A proline set in a helix, with an arginine nearby on either side, marks the site on this target, a bacterial DUF1858 domain-containing protein. The binder is a nanobody of 124 residues. All structures here are modelled, and every verdict on binding is a prediction drawn from the modelled interface, with nothing measured.

Target sequence: MITADIEIEDLVRQYPFSVRYLMEKGIRCIACGEPVWGSLRDAATEKGYDANQLAQFVNEMNTLAEARS

Starting nanobody: QVQLQESGGGLVQAGESLRLSCAASGGTFSRYFMGWFRQAPGKEREFVASIDGDGEPLYAMDFVKGRFTISRDNSKNTLYLQMNSLKPEDTAVYYCAASTDVLRLFYPSRADYWGQGTQVTVSS

Structure prediction before any mutation:
């Protein structure tokens, strides 16, 4: 289960599809050397997303995770 | 314990295609995330694309978007990179890489296993 407080490292390791998701939304560019530490909330907030957008990201990724299980 | 061997490099003209292969041995291939990196003369090694153990592509960099396709065949223990519409700036040594830790496949020189590299040269 993905939450807003998940660490980016754990998100990517547990849900590898999240690499593309994070990069396409501009939350983190893992391949560009952006940090993998910090929470999803911290990363999204740093990029200017609000709480409603963050909640949408969490919901969308959990839907993707269910579809892949 | 895992051994990787690239092939398929060569000299081609701009606009042509090449298909790189990376044969793996010495382990359970499907357990590994796999990736391609490249290193042009005088440049640092850079990430190109990666794929999970089930054959789902994880990401490909924008500089190759739409031109390169990563794939794998677990029955043959082989990773592929189909390179279309090649440009002179694609000239580099291409390296196959493997790791059980997905994060290691995005950092230069952090993967657990590497091939020897195969030279791709694109003339203008």
């Amino acid at each position: 289960m993905i939450t807003a407080d998940i660490e980016i490292e754990d998100l990517v390791r547990q849900y590898p599809f999240s690499v593309r998701y994070l990069m396409e939304k501009g939350i983190r560019c893992i391949a560009c050397g952006e940090p993998v530490w910090g929470s999803l909330r911290d990363a999204a907030t740093e990029k200017g997303y609000d709480a409603n957008q963050l909640a949408q990201f969490v919901n969308e990724m959990n839907t993707l995770a269910e579809a892949r299980s | 314990q895992v051994q990787l061997q690239e092939s398929g490099g060569g000299l081609v003209q701009a606009g042509e295609s090449l298909r790189l292969s990376c044969a793996a041995s010495g382990g359970t291939f499907s357990r590994y995330f796999m990736g391609w990196f490249r290193q042009a003369p005088g440049k640092e090694r850079e990430f190109v694309a990666s794929i999970d153990g089930d054959g789902e592509p994880l990401y490909a960099m924008d500089f190759v978007k739409g031109r390169f396709t990563i794939s794998r065949d677990n029955s043959k223990n082989t990773l592929y990179l189909q390179m279309n519409s090649l440009k002179p700036e694609d000239t580099a040594v291409y390296y196959c890489a493997a790791s059980t830790d997905v994060l290691r496949l995005f950092y230069p020189s952090r993967a657990d296993y590497w091939g020897q590299g195969t030279q791709v040269t694109v003339s203008s």

Numbering runs sequentially along each chain and follows no antibody scheme. All mutations are in the binder.

At the start, the binder's Phe33 (CDR1) and Leu58 (CDR2) rest on that proline, the target's Pro16, while its Tyr59 lies against Arg20 and Met23. From CDR3, Asp101 pairs with the target's Arg13, and Val102, Leu103 and Phe106 cover a patch that includes Val12, Val19 and Ile30.

## Candidate 1

What impact does Y59V have on binding strength? Predicted binding is about the same, so the starting design stays.

In place of the tyrosine's contacts with the target's Arg20 and Met23, the smaller valine meets Val19, Met23 and Ala31. The binder also gains a salt bridge from Glu56 to Arg20 and a contact from Met61 to Ala31. These gains may offset the loss of the ring.

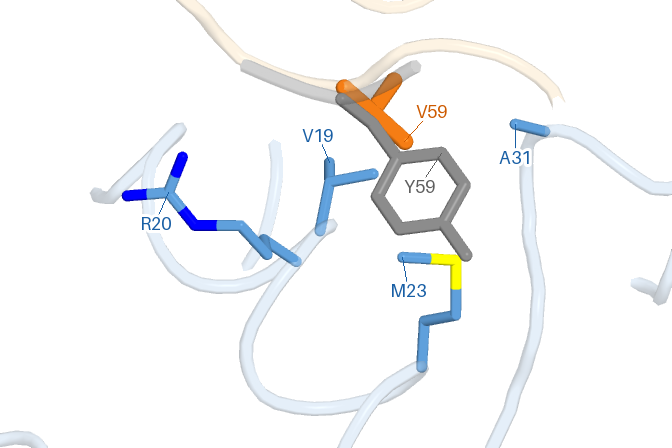
Y59V is shown with the target's Val19, Arg20, Met23 and Ala31, with the old side chain gray, the new one orange and target residues blue. In every panel, a dashed line is a polar contact in that particular model; the description keeps to bonds found in a majority of the models.

## Candidate 2

Can the Y59W+L103F+Y107S variant out-bind the starting design? Yes, it is predicted to, and all three mutations are carried forward.

Trp59 keeps the tyrosine's partners. Phe103 retains the leucine's contacts with the target's Glu9, Val12 and Arg13 and adds Ile30, Glu34 and Pro35, so its broad ring spans helix and loop. CDR3 position 107 only grazes the target with either side chain.

The pose shifts: the binder's Arg110 forms a salt bridge with Glu34, while its Phe47 and Val102 lose their packing. The wider reach of Phe103 and the new charge pair are plausible causes, but no single mutation can be credited.

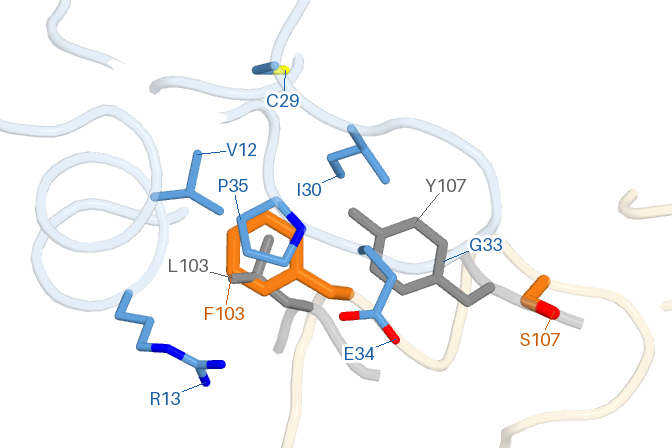
L103F and Y107S are shown with target residues including Val12, Arg13, Ile30, Glu34 and Pro35.

## Candidate 3

How would G53W+P57S+F103L+R110D change the binder's engagement with the target? It greatly weakens predicted engagement, and candidate 2 remains the best design so far.

The variant has no reliable pose, so only the old contacts offer clues. In CDR2, Gly53 and Pro57 have little or no contact with the target. F103L removes the spanning ring, and R110D puts a negative charge where arginine paired with the target's Glu34, probably trading attraction for repulsion.

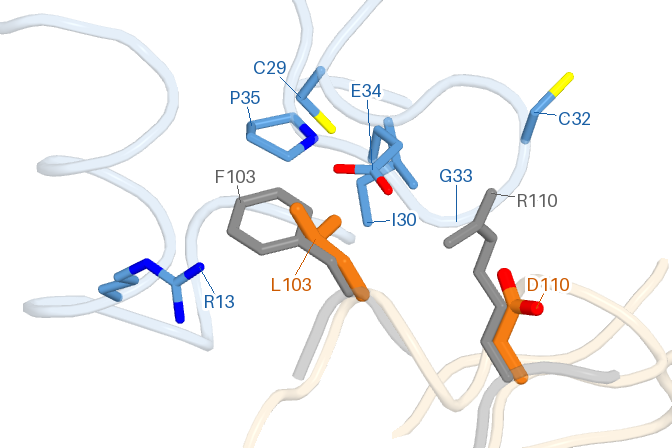
F103L and R110D, laid onto the earlier design's pose, are shown with target residues including Arg13, Ile30, Glu34 and Pro35.

## Candidate 4

What does F33Y+W59Y+F103L+R110A do to binding strength? Predicted binding drops sharply, and the mutations are discarded.

No dependable placement emerges. The binder's Tyr59 and Leu103 both belonged to the starting design, so neither rules out docking in itself. Here they come with an added hydroxyl on the ring that covered the target's Pro16 and an alanine that cannot pair with Glu34. The losses may compound.

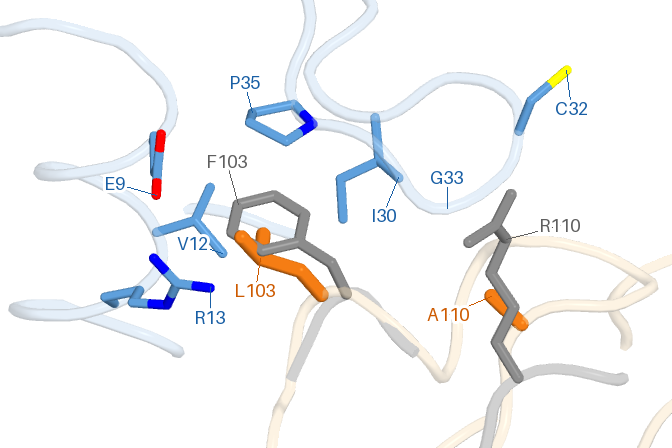
F103L and R110A are shown with target residues including Val12, Arg13, Ile30, Gly33 and Pro35.

## Candidate 5

Can L58V+F103Y+F106Y+S107D beat the best design so far? No, it is predicted to fall far short.

The model cannot settle on a pose. Valine shortens a side chain that reached the target's Pro16. Both tyrosines add hydroxyls to packed rings, including that of Phe106, which lay on the target's greasy Val19, Met23 and Ile30. Asp107 adds a charge near a loop that carries the acidic Glu34. Polar groups are costly to bury without partners, which may contribute.

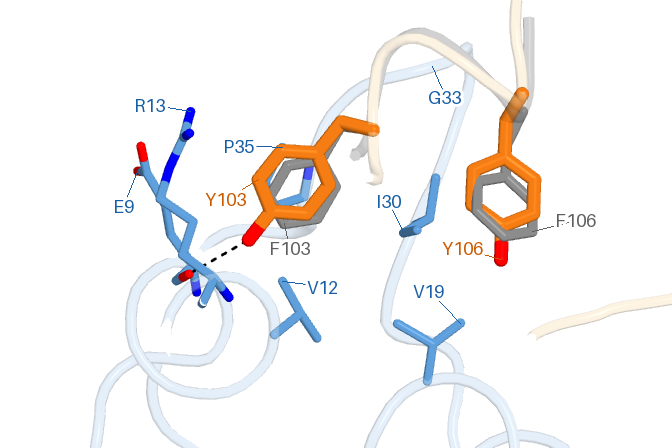
F103Y and F106Y are shown with target residues including Val12, Arg13, Val19, Ile30 and Pro35.

## Candidate 6

How would W59A+D101E+F103M+S107G alter engagement? Modelled engagement is much weaker, so candidate 2 stands.

The binder's position is again uncertain. Alanine strips the ring from the target's Arg20 and Met23, and flexible methionine replaces the flat Phe103. Glutamate keeps the charge that paired with the target's Arg13 but lengthens its tether, while glycine may loosen CDR3. Losing both large rings at once is a plausible cause.

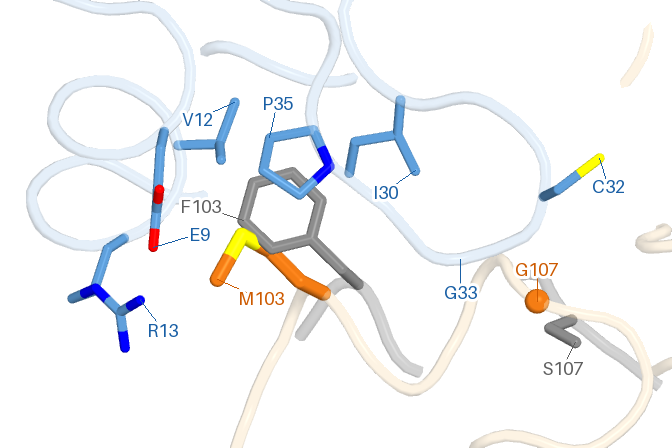
F103M and S107G are shown with target residues including Val12, Arg13, Ile30, Cys32 and Gly33.

## Candidate 7

What is the effect of L105I on binding strength? Predicted binding increases greatly, and this becomes the best design so far.

Neither leucine nor isoleucine at this CDR3 position touches the target consistently, so direct contact does not explain the result. Elsewhere, the binder's Trp59 now reaches Glu24, Val102 regains Val12, and Arg110 packs against Glu34. Isoleucine branches close to the backbone and may favor a loop shape that seats its neighbors better.

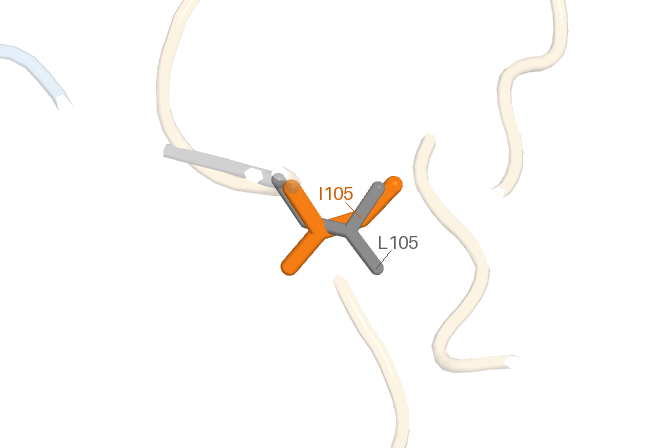
L105I is shown with no target residue close enough to be drawn.

## Candidate 8

Can R31D+G53R+E56D+R104K out-bind candidate 7? Yes, by prediction it can, and all four mutations are kept.

The binder's positions 31 (CDR1) and 53 make no lasting contact before or after, and Lys104 (CDR3) only brushes the target's Gly33, as the arginine did. Asp56 (CDR2) preserves the glutamate's salt bridge to the target's Arg68 with a shorter side chain.

The additions lie elsewhere: the binder's Leu58 reaches Val19, and its Arg110 hydrogen-bonds to the backbone of Gly33. The benefit appears indirect and cannot be assigned to one mutation.

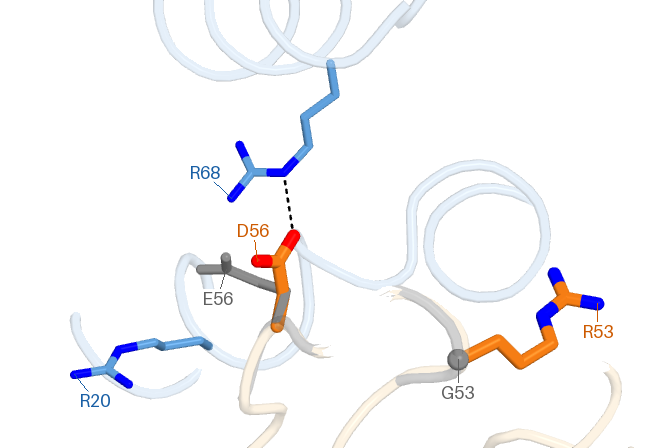
E56D and G53R are shown with the target's Arg20 and Arg68.

## Candidate 9

How would P57F+D101Y+S107R affect engagement? It is expected to weaken engagement severely, leaving candidate 8 as the best design so far.

No trustworthy pose is found. Tyr101 cannot supply the negative charge that met the target's Arg13. The other mutations put large side chains at the margins, where Pro57 skimmed the target's Arg20 and Ser107 its Cys32 and Gly33. The missing salt bridge is one suspect, alongside a change in CDR2 shape without its proline.

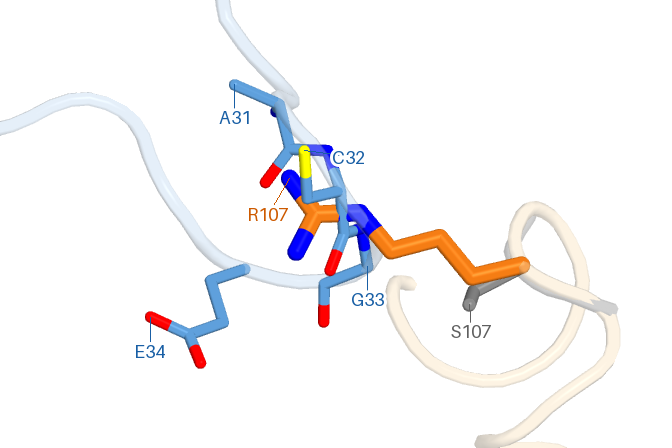
S107R, laid onto the earlier design's pose, is shown with the target's Ala31, Cys32, Gly33 and Glu34.

## Candidate 10

What impact does F33N+F106T+R110L have on binding strength? Computed binding falls steeply, and the variant is set aside.

Asn33 no longer holds the target's Pro16, although the binder's Asp52 now touches it. Thr106 keeps Ile30 but loses Val19. Leu110 still meets the target's Gly33, yet its hydrocarbon side chain can make neither the backbone hydrogen bond nor the salt bridge to Glu34. The binder's Trp59 also loses Arg20 and Glu24, so the damage appears spread across the interface.

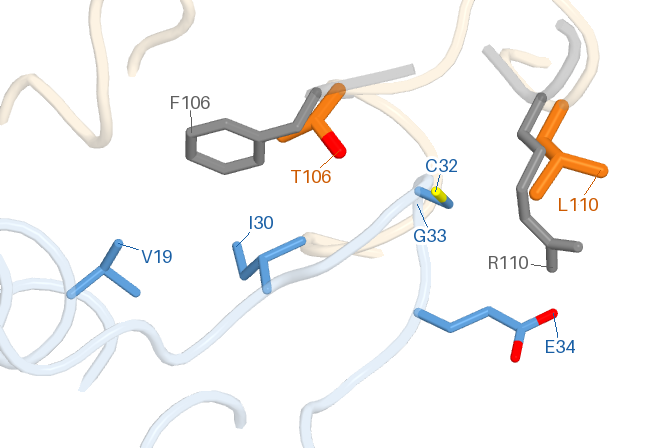
R110L and F106T are shown with the target's Val19, Ile30, Cys32, Gly33 and Glu34.

## Candidate 11

Can F33Y+L58I+D101F outdo the best design so far? No, the prediction puts it far behind.

The model gives no firm placement. Both binder residues that covered the target's Pro16 change, one gaining a hydroxyl and the other branching differently. Phe101 also removes the charge partner of Arg13. The first two mutations look conservative, but their effects cannot be separated from the third.

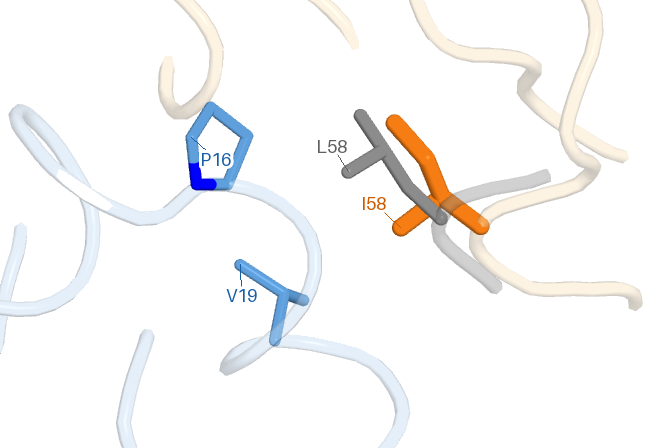
L58I is shown with the target's Pro16 and Val19.

## Candidate 12

How would D101N+V102L+F103Y change engagement? Predicted engagement weakens greatly, and candidate 8 stays.

Asparagine resembles aspartate without its charge, and Asn101 loses the link to the target's Arg13. Leu102 keeps Val12 and extends to Pro16, while the binder's Phe33 loses that proline. Tyr103 hydrogen-bonds to the backbone of the target's Glu9 but stops packing against Arg13, and the binder's Arg110 no longer packs against Gly33. The new contacts apparently do not repay these losses.

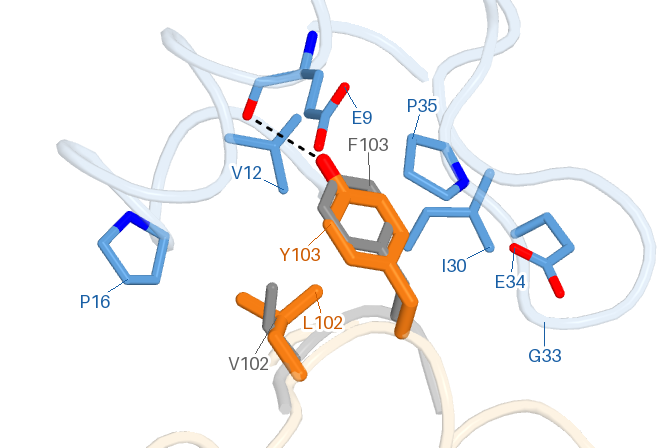
F103Y and V102L are shown with target residues including Glu9, Val12, Pro16, Ile30 and Pro35.

## Candidate 13

What does D56F+D101P+V102D+S107Q do to binding strength? Predicted binding decreases heavily, so none of these is kept.

No credible pose remains. The binder gives up the aspartates that paired with the target's Arg68 and Arg13, and puts a charge where valine met the nonpolar Val12. Pro101 also constrains the CDR3 backbone, and Gln107 enlarges a marginal residue. Several of these changes could be harmful.

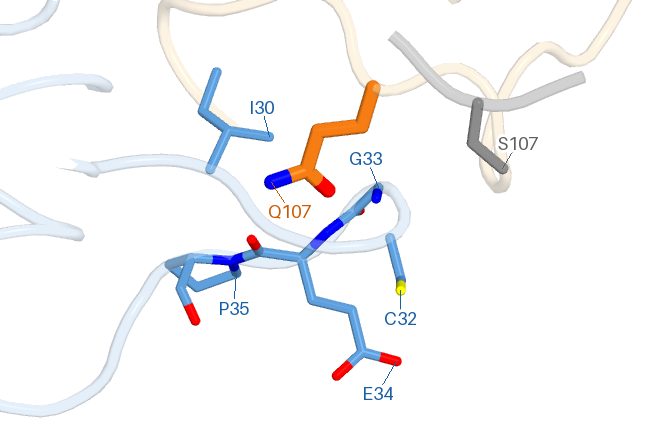
S107Q, laid onto the earlier design's pose, is shown with the target's Ile30, Cys32, Gly33, Glu34 and Pro35.

## Candidate 14

Can W59Y+V102I+F103L out-bind the best design so far? No, it is modelled as much weaker.

Tyr59 keeps the target's Arg20 and Met23 but misses Glu24. Ile102 adds Arg13 and Pro16 to its Val12 contact. Leu103 holds the helix and touches Val36, but lets go of Ile30, Glu34 and Pro35.

The pose moves, bringing the binder's Phe47 and Phe106 onto Ala31. Meanwhile its Phe33 leaves Pro16, Leu58 leaves Val19, and Arg110 loses its backbone hydrogen bond. As in candidate 12, a larger residue 102 reaches Pro16 while Phe33 loses it, which suggests competition for that space.

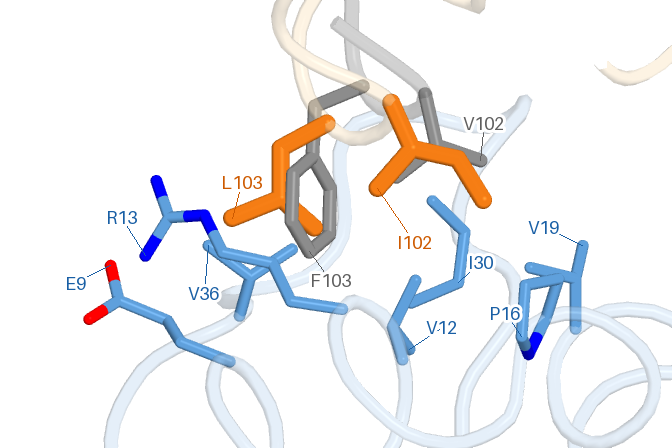
F103L and V102I are shown with target residues including Val12, Arg13, Pro16, Ile30 and Val36.

## Candidate 15

How would F33G change the binder's engagement with the target? It sharply weakens predicted engagement and is not adopted.

Glycine has no side chain to lay on the target's Pro16. The binder also loses the salt bridge from Asp56 to Arg68 and the contact from Val102 to Val12, while Arg110 moves its backbone hydrogen bond from the target's Gly33 to Cys32. This lone mutation isolates the value of Phe33. Aromatic faces pack well against proline rings, and this pairing seems to steady the wider interface.

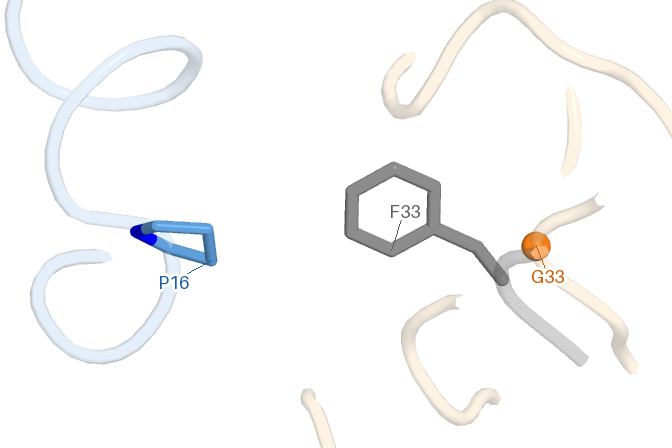
The binder's F33G is shown with the target's Pro16.

## Candidate 16

What is the impact of L58Y+F103V+F106W on binding strength? Predicted binding is far lower, and the variant is dropped.

The pose cannot be pinned down. Tyr58 and Trp106 enlarge two side chains that both met the target's Val19, while Val103 is probably too short to span helix and loop. Crowding in one place and a gap in another could explain the loss.

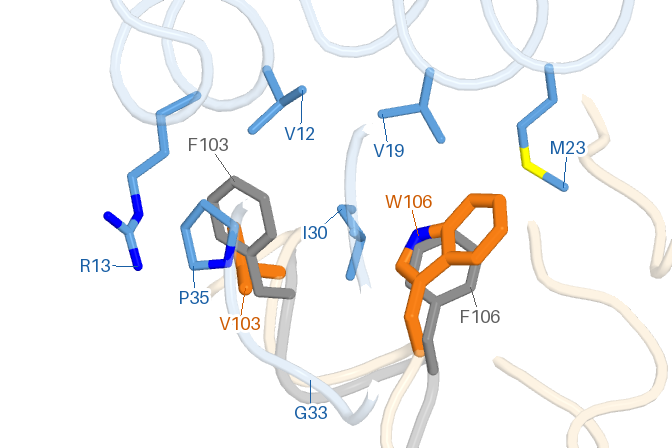
F103V and F106W are shown with target residues including Val12, Arg13, Val19, Met23 and Ile30.

## What the target asks for

The best design overall is candidate 8, which carries R31D+G53R+E56D+Y59W+L103F+R104K+L105I+Y107S. It has a confidently modelled interface and is predicted to bind far better than the start.

Final nanobody: QVQLQESGGGLVQAGESLRLSCAASGGTFSDYFMGWFRQAPGKEREFVASIDRDGDPLWAMDFVKGRFTISRDNSKNTLYLQMNSLKPEDTAVYYCAASTDVFKIFSPSRADYWGQGTQVTVSS

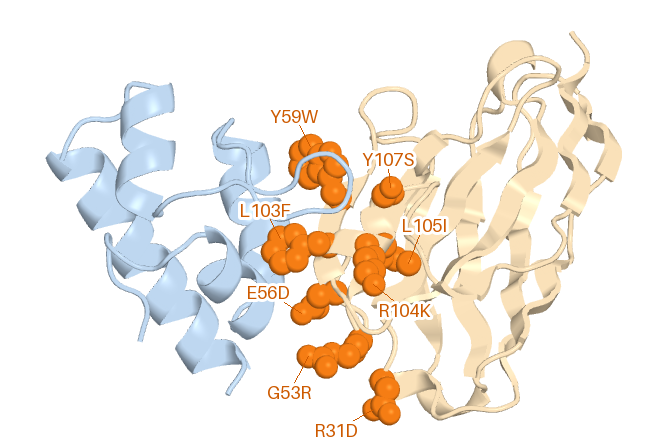
The whole final complex is shown with the target pale blue, the binder pale orange and the side chains that differ from the start as orange spheres.

The predictions favor a nonpolar center. The binder's Phe33 and Leu58 cover the target's Pro16, a compact Val102 meets Val12, and Phe106 lies on Val19 and Ile30. Broad rings extend this cover, with Phe103 spanning from Val12 and Arg13 to Ile30 and Pro35, and Trp59 lying along Arg20, Met23 and Glu24.

Around that center, they favor complementary charges: the binder's Asp101 for the target's Arg13, Asp56 for Arg68, and Arg110 for Glu34 and the Gly33 backbone. They also favor isoleucine at binder position 105, although it makes no steady contact.

Phe33 and Ile105 have the clearest support, since the case for the others rests on modelled contacts and grouped mutations. With that caution, the predictions argue against removing the ring from Pro16, shrinking Phe103, adding polar groups or extra bulk to the packed center, and neutralizing or reversing the paired charges.